Side-chain edits in a minibinder against a HicB-like antitoxin

The site on this target, a HicB-like antitoxin domain-containing protein from Alphaproteobacteria, poses a mixed chemical problem. An acidic, glycine-rich loop offers backbone and carboxylates, a strand and a helix offer nonpolar surface, and charges of both signs lie nearby. A binder has to cover the nonpolar parts while leaving the polar groups with either partners or water. Every effect on binding described here, like every structure, is computed rather than measured.

Target sequence: MTDRLEYPVVIAPLSAEDGGGFSALVPDLPGCISDGDTPEEAIANVQDAIASWIEAAHELGRSIPRPSRKLAFA

Starting design, an 80-residue minibinder: SFEDALTALAERVLSQVADEDARAEIIKAYLNLMVLLRLLRGVADAETDPDLREMIQKMMVATFERAQTVLEGIKRKANQ

Structure prediction before any mutation:
């Protein structure tokens, strides 16, 4: 059984002024955000952001917040 | 600030790329990355826990490092 953390992700379109595409953020992990040209790419890229957040938390000796609920999309 | 550094990076990369499609791609990436940095700044400014604020600042560093990789990558591909 994999102990994979399944954080809810919020996806929102970016305006043309912001370059278009989509942003992805993880409400349970403050500062964990990414972007992508499609919703699918934003979701894939946020996984790298999650890994970076967890690494930073380990460097500071902080516990990792548990996912609030298993939500796939906003 | 990371926002100023990103602007300087994008300007430097644009000065080294003539291809109009590549230049448009650089501008799009810059705008996307700038949104991320500005959001991170807002979260960091609102955070009262100094450890969380430091973590968000580390995320800004990581975002800038990604920006270097992305923008330089577009330039390298265009200049092949």
């Amino acid at each position: 059984m994999t102990d994979r953390l399944e954080y809810p992700v919020v996806i929102a379109p970016l305006s043309a002024e912001d370059g278009g595409g989509f942003s992805a953020l993880v409400p349970d992990l403050p500062g964990c955000i990414s972007d992508g040209d499609t919703p699918e790419e934003a979701i894939a890229n946020v996984q790298d952001a999650i890994a970076s957040w967890i690494e930073a938390a380990h460097e500071l000796g902080r516990s990792i917040p548990r996912p609030s609920r298993k939500l796939a999309f906003a | 600030s990371f926002e100023d550094a990103l602007t300087a990076l994008a300007e430097r990369v644009l000065s080294q790329v003539a291809d109009e499609d590549a230049r448009a791609e650089i501008i799009k990436a810059y705008l996307n990355l700038m949104v991320l940095l500005r959001l991170l700044r807002g979260v960091a400014d609102a955070e009262t826990d100094p450890d969380l604020r430091e973590m968000i600042q580390k995320m800004m560093v990581a975002t800038f490092e990604r920006a270097q990789t992305v923008l330089e990558g577009i330039k390298r591909k265009a200049n092949q």

Helix 2 of the binder runs along the target's loop at Asp18 to Gly20 and its strand at Ile33 to Asp35. Helix 3 lies against the target helix bearing Trp53 and Leu60, and meets target Arg62 just beyond it. Each mutant is made from and compared with the reference, meaning the best design so far, which at first is the starting design.

1. Lys28Leu makes the modelled interaction weaker. In the reference, Lys28 on binder helix 2 rests against target Gly19 and forms a salt bridge with target Asp37. The mutant has no reliable predicted placement, so its contacts are unknown. Leucine is shorter and uncharged, which makes loss of the charge pair a likely cause.

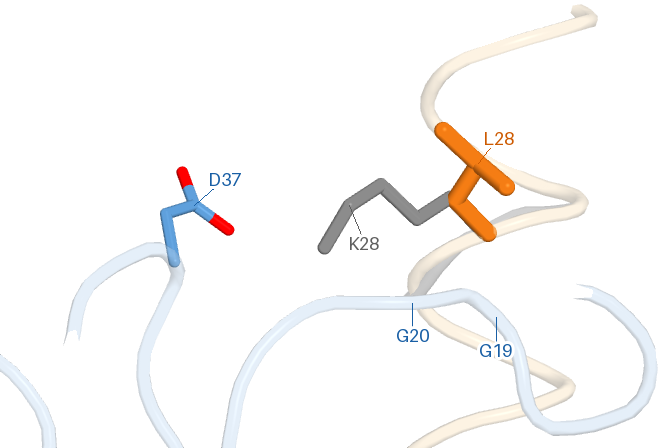
Lys28Leu, with the old side chain in gray, the new one in orange and target Gly19, Gly20 and Asp37 in blue. Throughout, dashed lines are the polar contacts of just the one model drawn; the discussion ignores those that don't recur across predictions.

2. With Leu52Glu, the modelled interaction gets much weaker. Leu52, early in binder helix 3, lies against target Arg62. Glutamate could in principle pair with that arginine, but no dependable complex emerges. The position probably needs nonpolar contact, and another acid close to binder Asp49 and Asp51 may also bring repulsion.

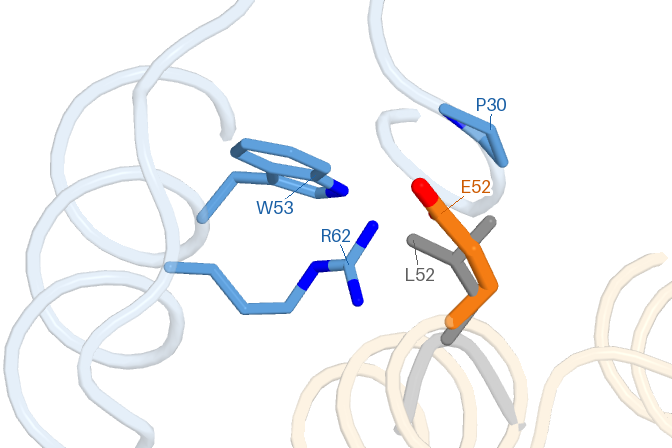
Leu52Glu laid onto the reference pose, with target Pro30, Trp53 and Arg62.

3. Met55Trp weakens the modelled interaction greatly. Met55 on binder helix 3 nestles among target Trp53, Ala57, Leu60 and Arg62, whereas the mutant cannot be placed with confidence. A flexible methionine can follow the shape of such a recess, and a rigid indole is plausibly too large for it.

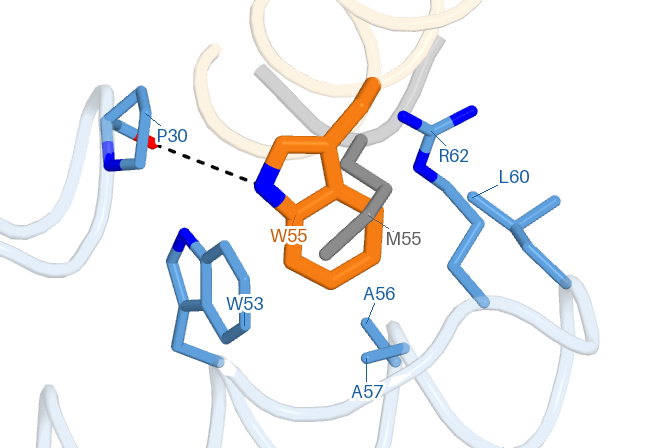
Met55Trp among target Pro30, Trp53, Ala56, Ala57, Leu60 and Arg62.

4. Arg66Asn gives a much weaker modelled interaction. Arg66, farther along binder helix 3, makes a salt bridge with Asp35 on the target strand. How the mutant would sit is uncertain, but asparagine has neither the charge nor the reach of arginine, and either lack could explain the drop.

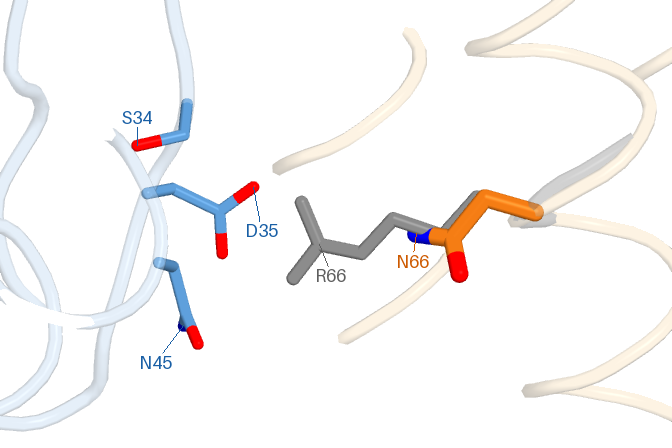
Arg66Asn superimposed on the reference pose, near target Ser34, Asp35 and Asn45.

5. After Leu31Asn, the modelled interaction is far weaker. Leu31 on binder helix 2 covers target Asp18 and Gly19, and the prediction settles on no clear arrangement for the mutant. Although this loop is polar, it seems to favor a nonpolar surface against it here. Asparagine is also a poorer helix former than leucine.

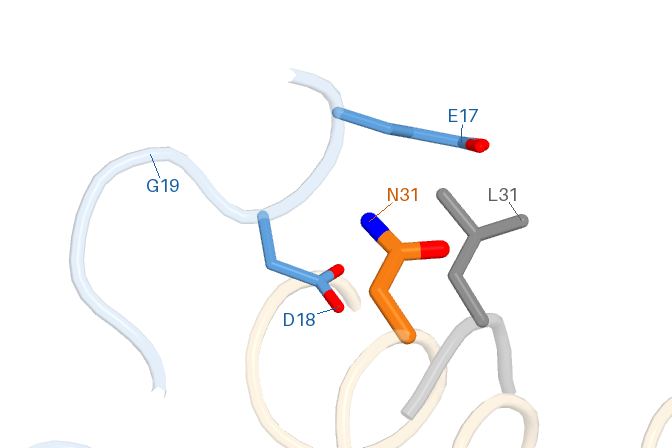
Leu31Asn beside target Glu17, Asp18 and Gly19.

6. Lys58Trp leaves the modelled interaction much weaker. Lys58 on binder helix 3 does two jobs, touching target Ala56 and Leu60 and pairing its charge with target Glu59. No trustworthy contacts are available for the mutant. Tryptophan offers nonpolar surface but cannot form the salt bridge, and its bulk may fit poorly against the target helix.

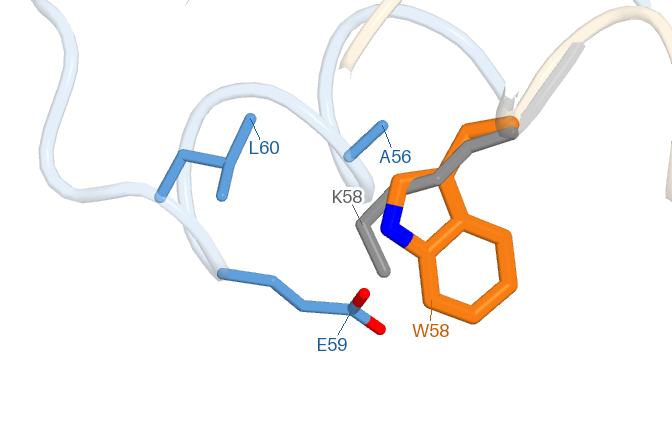
Lys58Trp laid onto the reference pose, with target Ala56, Glu59 and Leu60.

7. The edit Leu36Glu weakens the modelled interaction. Leu36 on binder helix 2 lies across target Ile33, Ser34 and Asp35, while the mutant's position on the target is unresolved. A carboxylate here would probably be partly cut off from water and close to the like charge of Asp35, both of which are unfavorable.

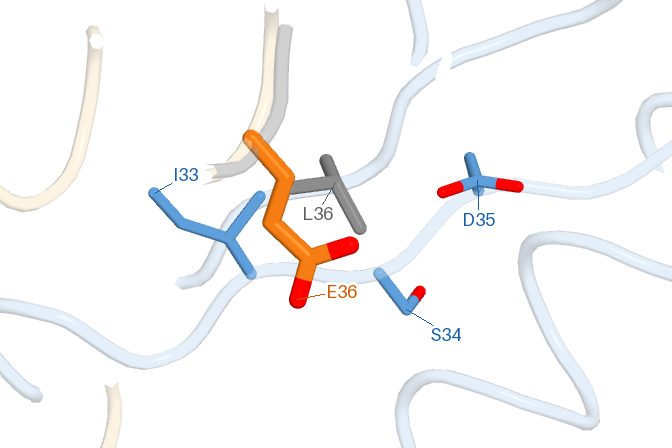
Leu36Glu with target Ile33, Ser34 and Asp35.

8. With Met59Trp, the modelled interaction becomes far weaker. Met59 on binder helix 3 fits against Ala49, Ser52 and Trp53 of the target helix. The mutant yields no convincing bound structure. As at binder position 55, a reasonable inference is that the space takes a slender chain more readily than a broad double ring.

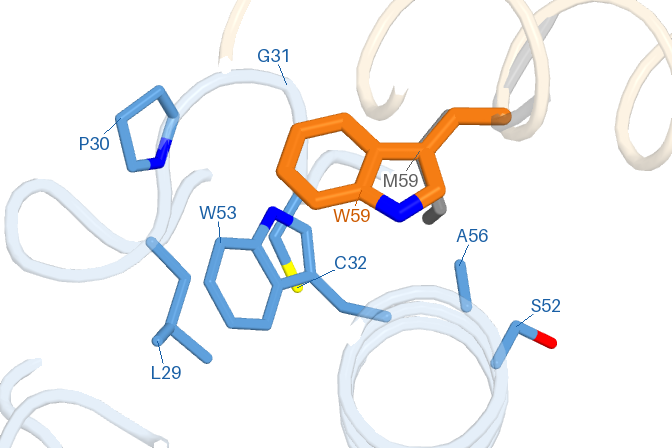
Met59Trp overlaid on the reference pose, with target Leu29 to Cys32, Ser52, Trp53 and Ala56.

9. Arg66Ser makes the modelled interaction much weaker. The mutant cannot be positioned reliably, and serine could not reproduce the salt bridge from binder helix 3 to target Asp35. Two short, neutral, polar replacements now fare alike, suggesting that hydrogen-bonding ability alone is no substitute for a long cationic side chain.

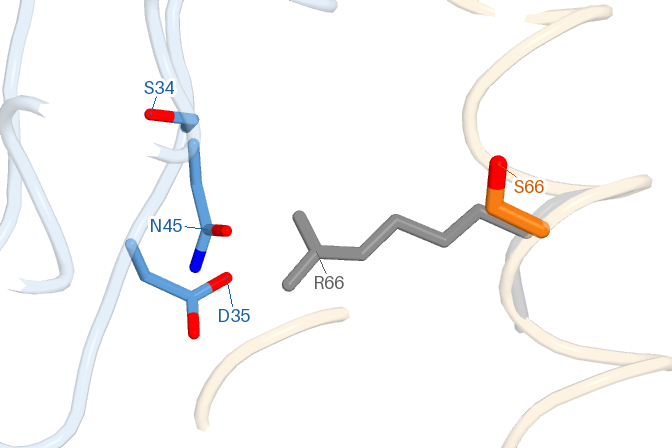
Arg66Ser laid onto the reference pose, near target Ser34, Asp35 and Asn45.

10. Leu37Tyr results in a weaker modelled interaction. Neither residue at this position on binder helix 2 touches the target consistently, although binder Lys58 loses its contact with target Leu60. The local contacts do not explain the result, and the larger ring may act by shifting the binder's own helices. The starting design is still the reference.

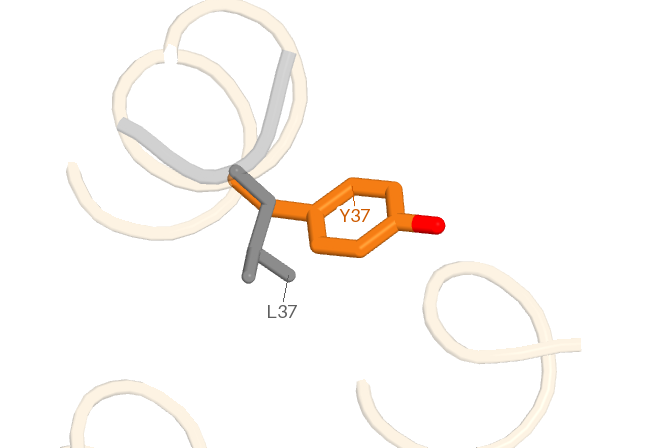
Leu37Tyr, with no target residue close enough to be drawn.

11. With Leu40Ile, the modelled interaction gets much stronger. Both isomers, on binder helix 2, touch target Gly31 and Ile33, so the differences lie elsewhere. Binder Val43 now meets target Pro30, and binder Met59 meets target Gly31. Meanwhile, binder Asp51 gives up its salt bridge with target Arg62, and binder Met55 and Ile56 lose touch with target Ala57 and Gly31, respectively. Branching nearer the backbone may let the helices seat better, though this exchange of contacts does not clearly account for so large a gain. The mutant becomes the reference, and Ile40 is carried forward.

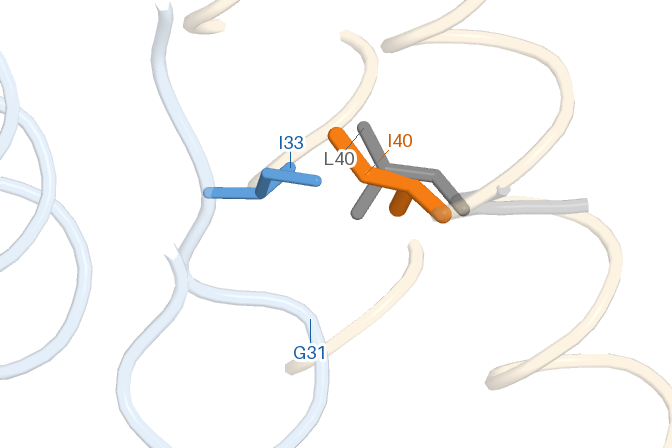
Leu40Ile beside target Gly31 and Ile33.

12. Asp51Trp makes the modelled interaction weaker. Asp51, near the start of binder helix 3, only grazes target Leu60 and Arg62, whereas tryptophan lies against both and also reaches target Trp53 and Ala57. Binder Met55 and Ile56 regain their contacts with target Ala57 and Gly31. However, binder Leu36 and Leu39 come away from target Ile33, and binder Met59 from target Ala49. The added contact at one end appears to cost more valuable packing in the middle, and Asp51 stays.

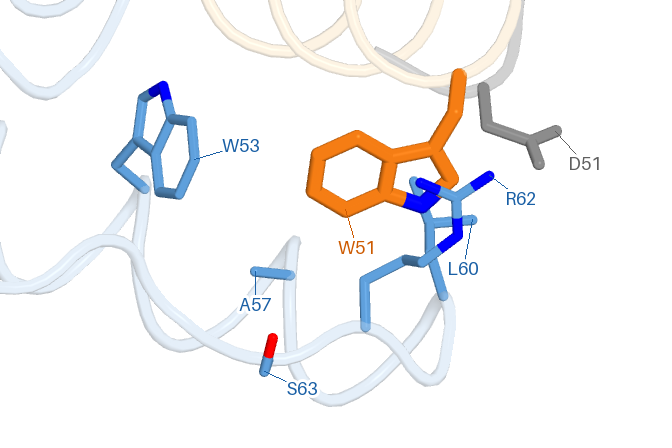
Asp51Trp with target Trp53, Ala57, Leu60, Arg62 and Ser63.

13. Leu39Tyr strengthens the modelled interaction. Leu39 on binder helix 2 touches only target Ile33, and tyrosine keeps that contact while extending to target Leu25. Binder Met59 loses its contact with target Gly31. The ring probably covers these nonpolar strand residues more fully than leucine does. This mutant, carrying both Tyr39 and Ile40, is the new reference.

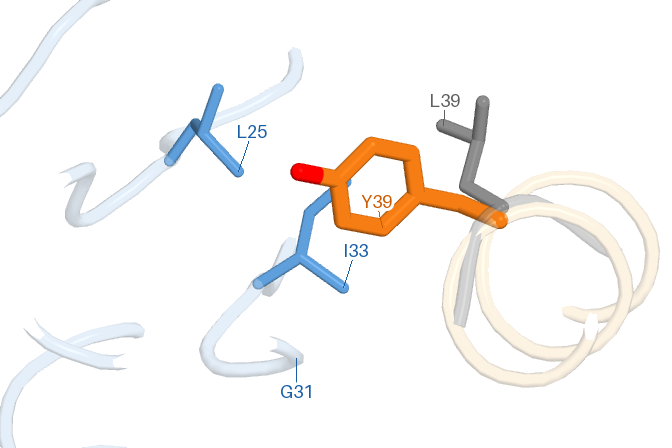
Leu39Tyr with target Leu25, Gly31 and Ile33.

14. After Tyr39Ile, the modelled interaction is much weaker. Isoleucine holds on to target Ile33 but falls short of Leu25. New contacts from binder Asn32 to target Asp35 and from binder Met59 to target Gly31 do not compensate. Leucine also misses Leu25 yet trails tyrosine by less, so the branched shape that suits position 40 may be a further handicap at position 39. Tyr39 is kept.

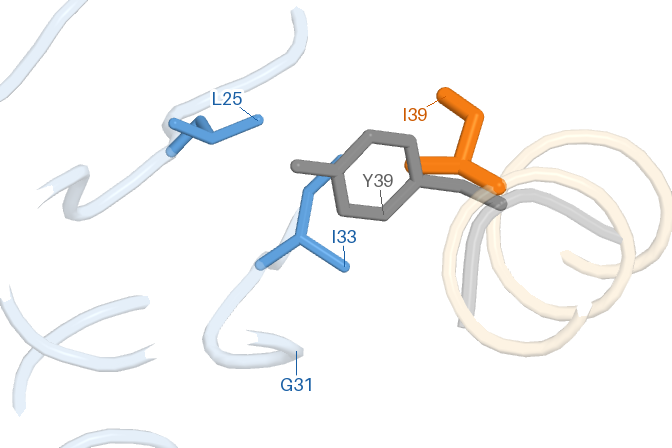
Tyr39Ile with target Leu25, Gly31 and Ile33.

15. Glu54Met leaves the modelled interaction about the same. Either residue on binder helix 3 leans on target Leu60, and in the mutant binder Met55 also picks up target Ala57. The contact seems to need only a stretch of side chain, with little role for the charge. The reference retains Glu54.

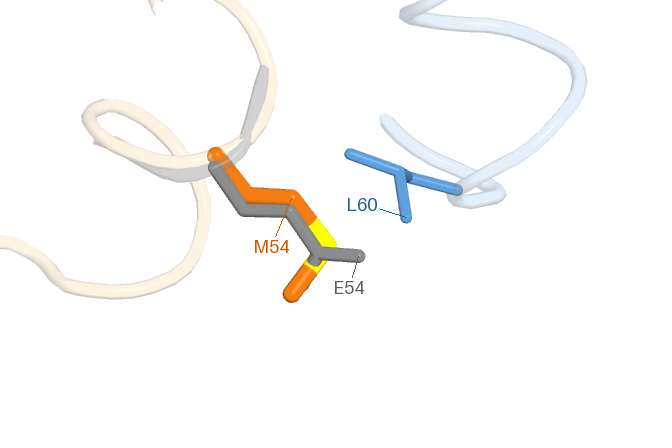
Glu54Met beside target Leu60.

16. With Leu31Phe, the modelled interaction is essentially unchanged. Leucine on binder helix 2 covers target Asp18 and Gly19, while phenylalanine touches only Asp18. Set beside the asparagine mutant, this suggests that nonpolar bulk matters more here than exact shape. Binder Tyr39 also loses its contact with target Leu25 at no evident net cost, so that contact may be only part of tyrosine's advantage. Leu31 stays.

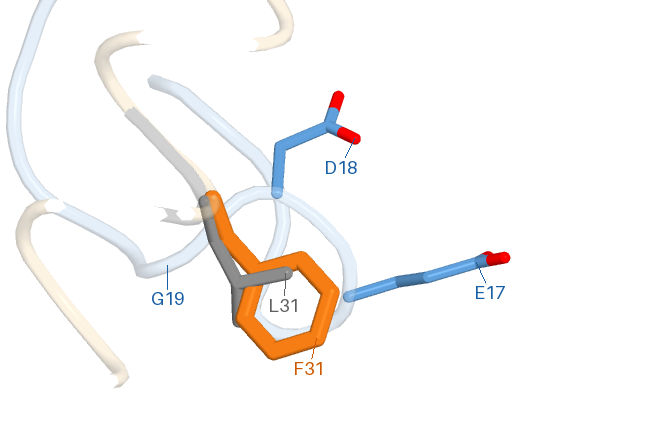
Leu31Phe beside target Glu17, Asp18 and Gly19.

The best design of the series is mutant 13, which combines Leu40Ile and Leu39Tyr. Its modelled interaction is much stronger than that of the starting design, and its interface is predicted with confidence.

Final sequence: SFEDALTALAERVLSQVADEDARAEIIKAYLNLMVLLRYIRGVADAETDPDLREMIQKMMVATFERAQTVLEGIKRKANQ

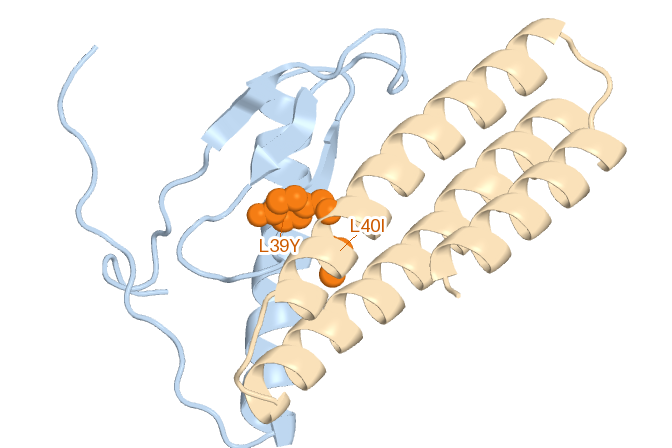
The whole final complex, with the target in pale blue, the binder in pale orange and the side chains from Leu39Tyr and Leu40Ile as orange spheres.

For this target, the predictions favor a closely fitted nonpolar center. On binder helix 2, that means leucine at 36 and isoleucine at 40 against target Ile33, with an aromatic tyrosine at 39 spanning target Ile33 and Leu25. A sizeable nonpolar residue at 31, leucine or phenylalanine, covers the acidic loop. Beside it, binder Asn32 hydrogen-bonds to the backbone of target Asp18 and Gly20, although no edit tests its importance. On helix 3, the favored residues are leucine at 52 against target Arg62 and flexible methionines at 55 and 59 around target Trp53, while position 54 accepts glutamate or methionine.

Around that center, the predictions favor long positive side chains facing the target's acids: binder Lys28 with target Asp37, Lys58 with Glu59, and Arg66 with Asp35. They disfavor the neutral replacements tried at those positions, glutamate at binder position 36 or 52, asparagine at 31 and isoleucine at 39. They also disfavor tryptophan at 51, 55 or 59 and tyrosine at 37, so added bulk appears useful only where it extends the contact without unseating the packing on the target strand and helix.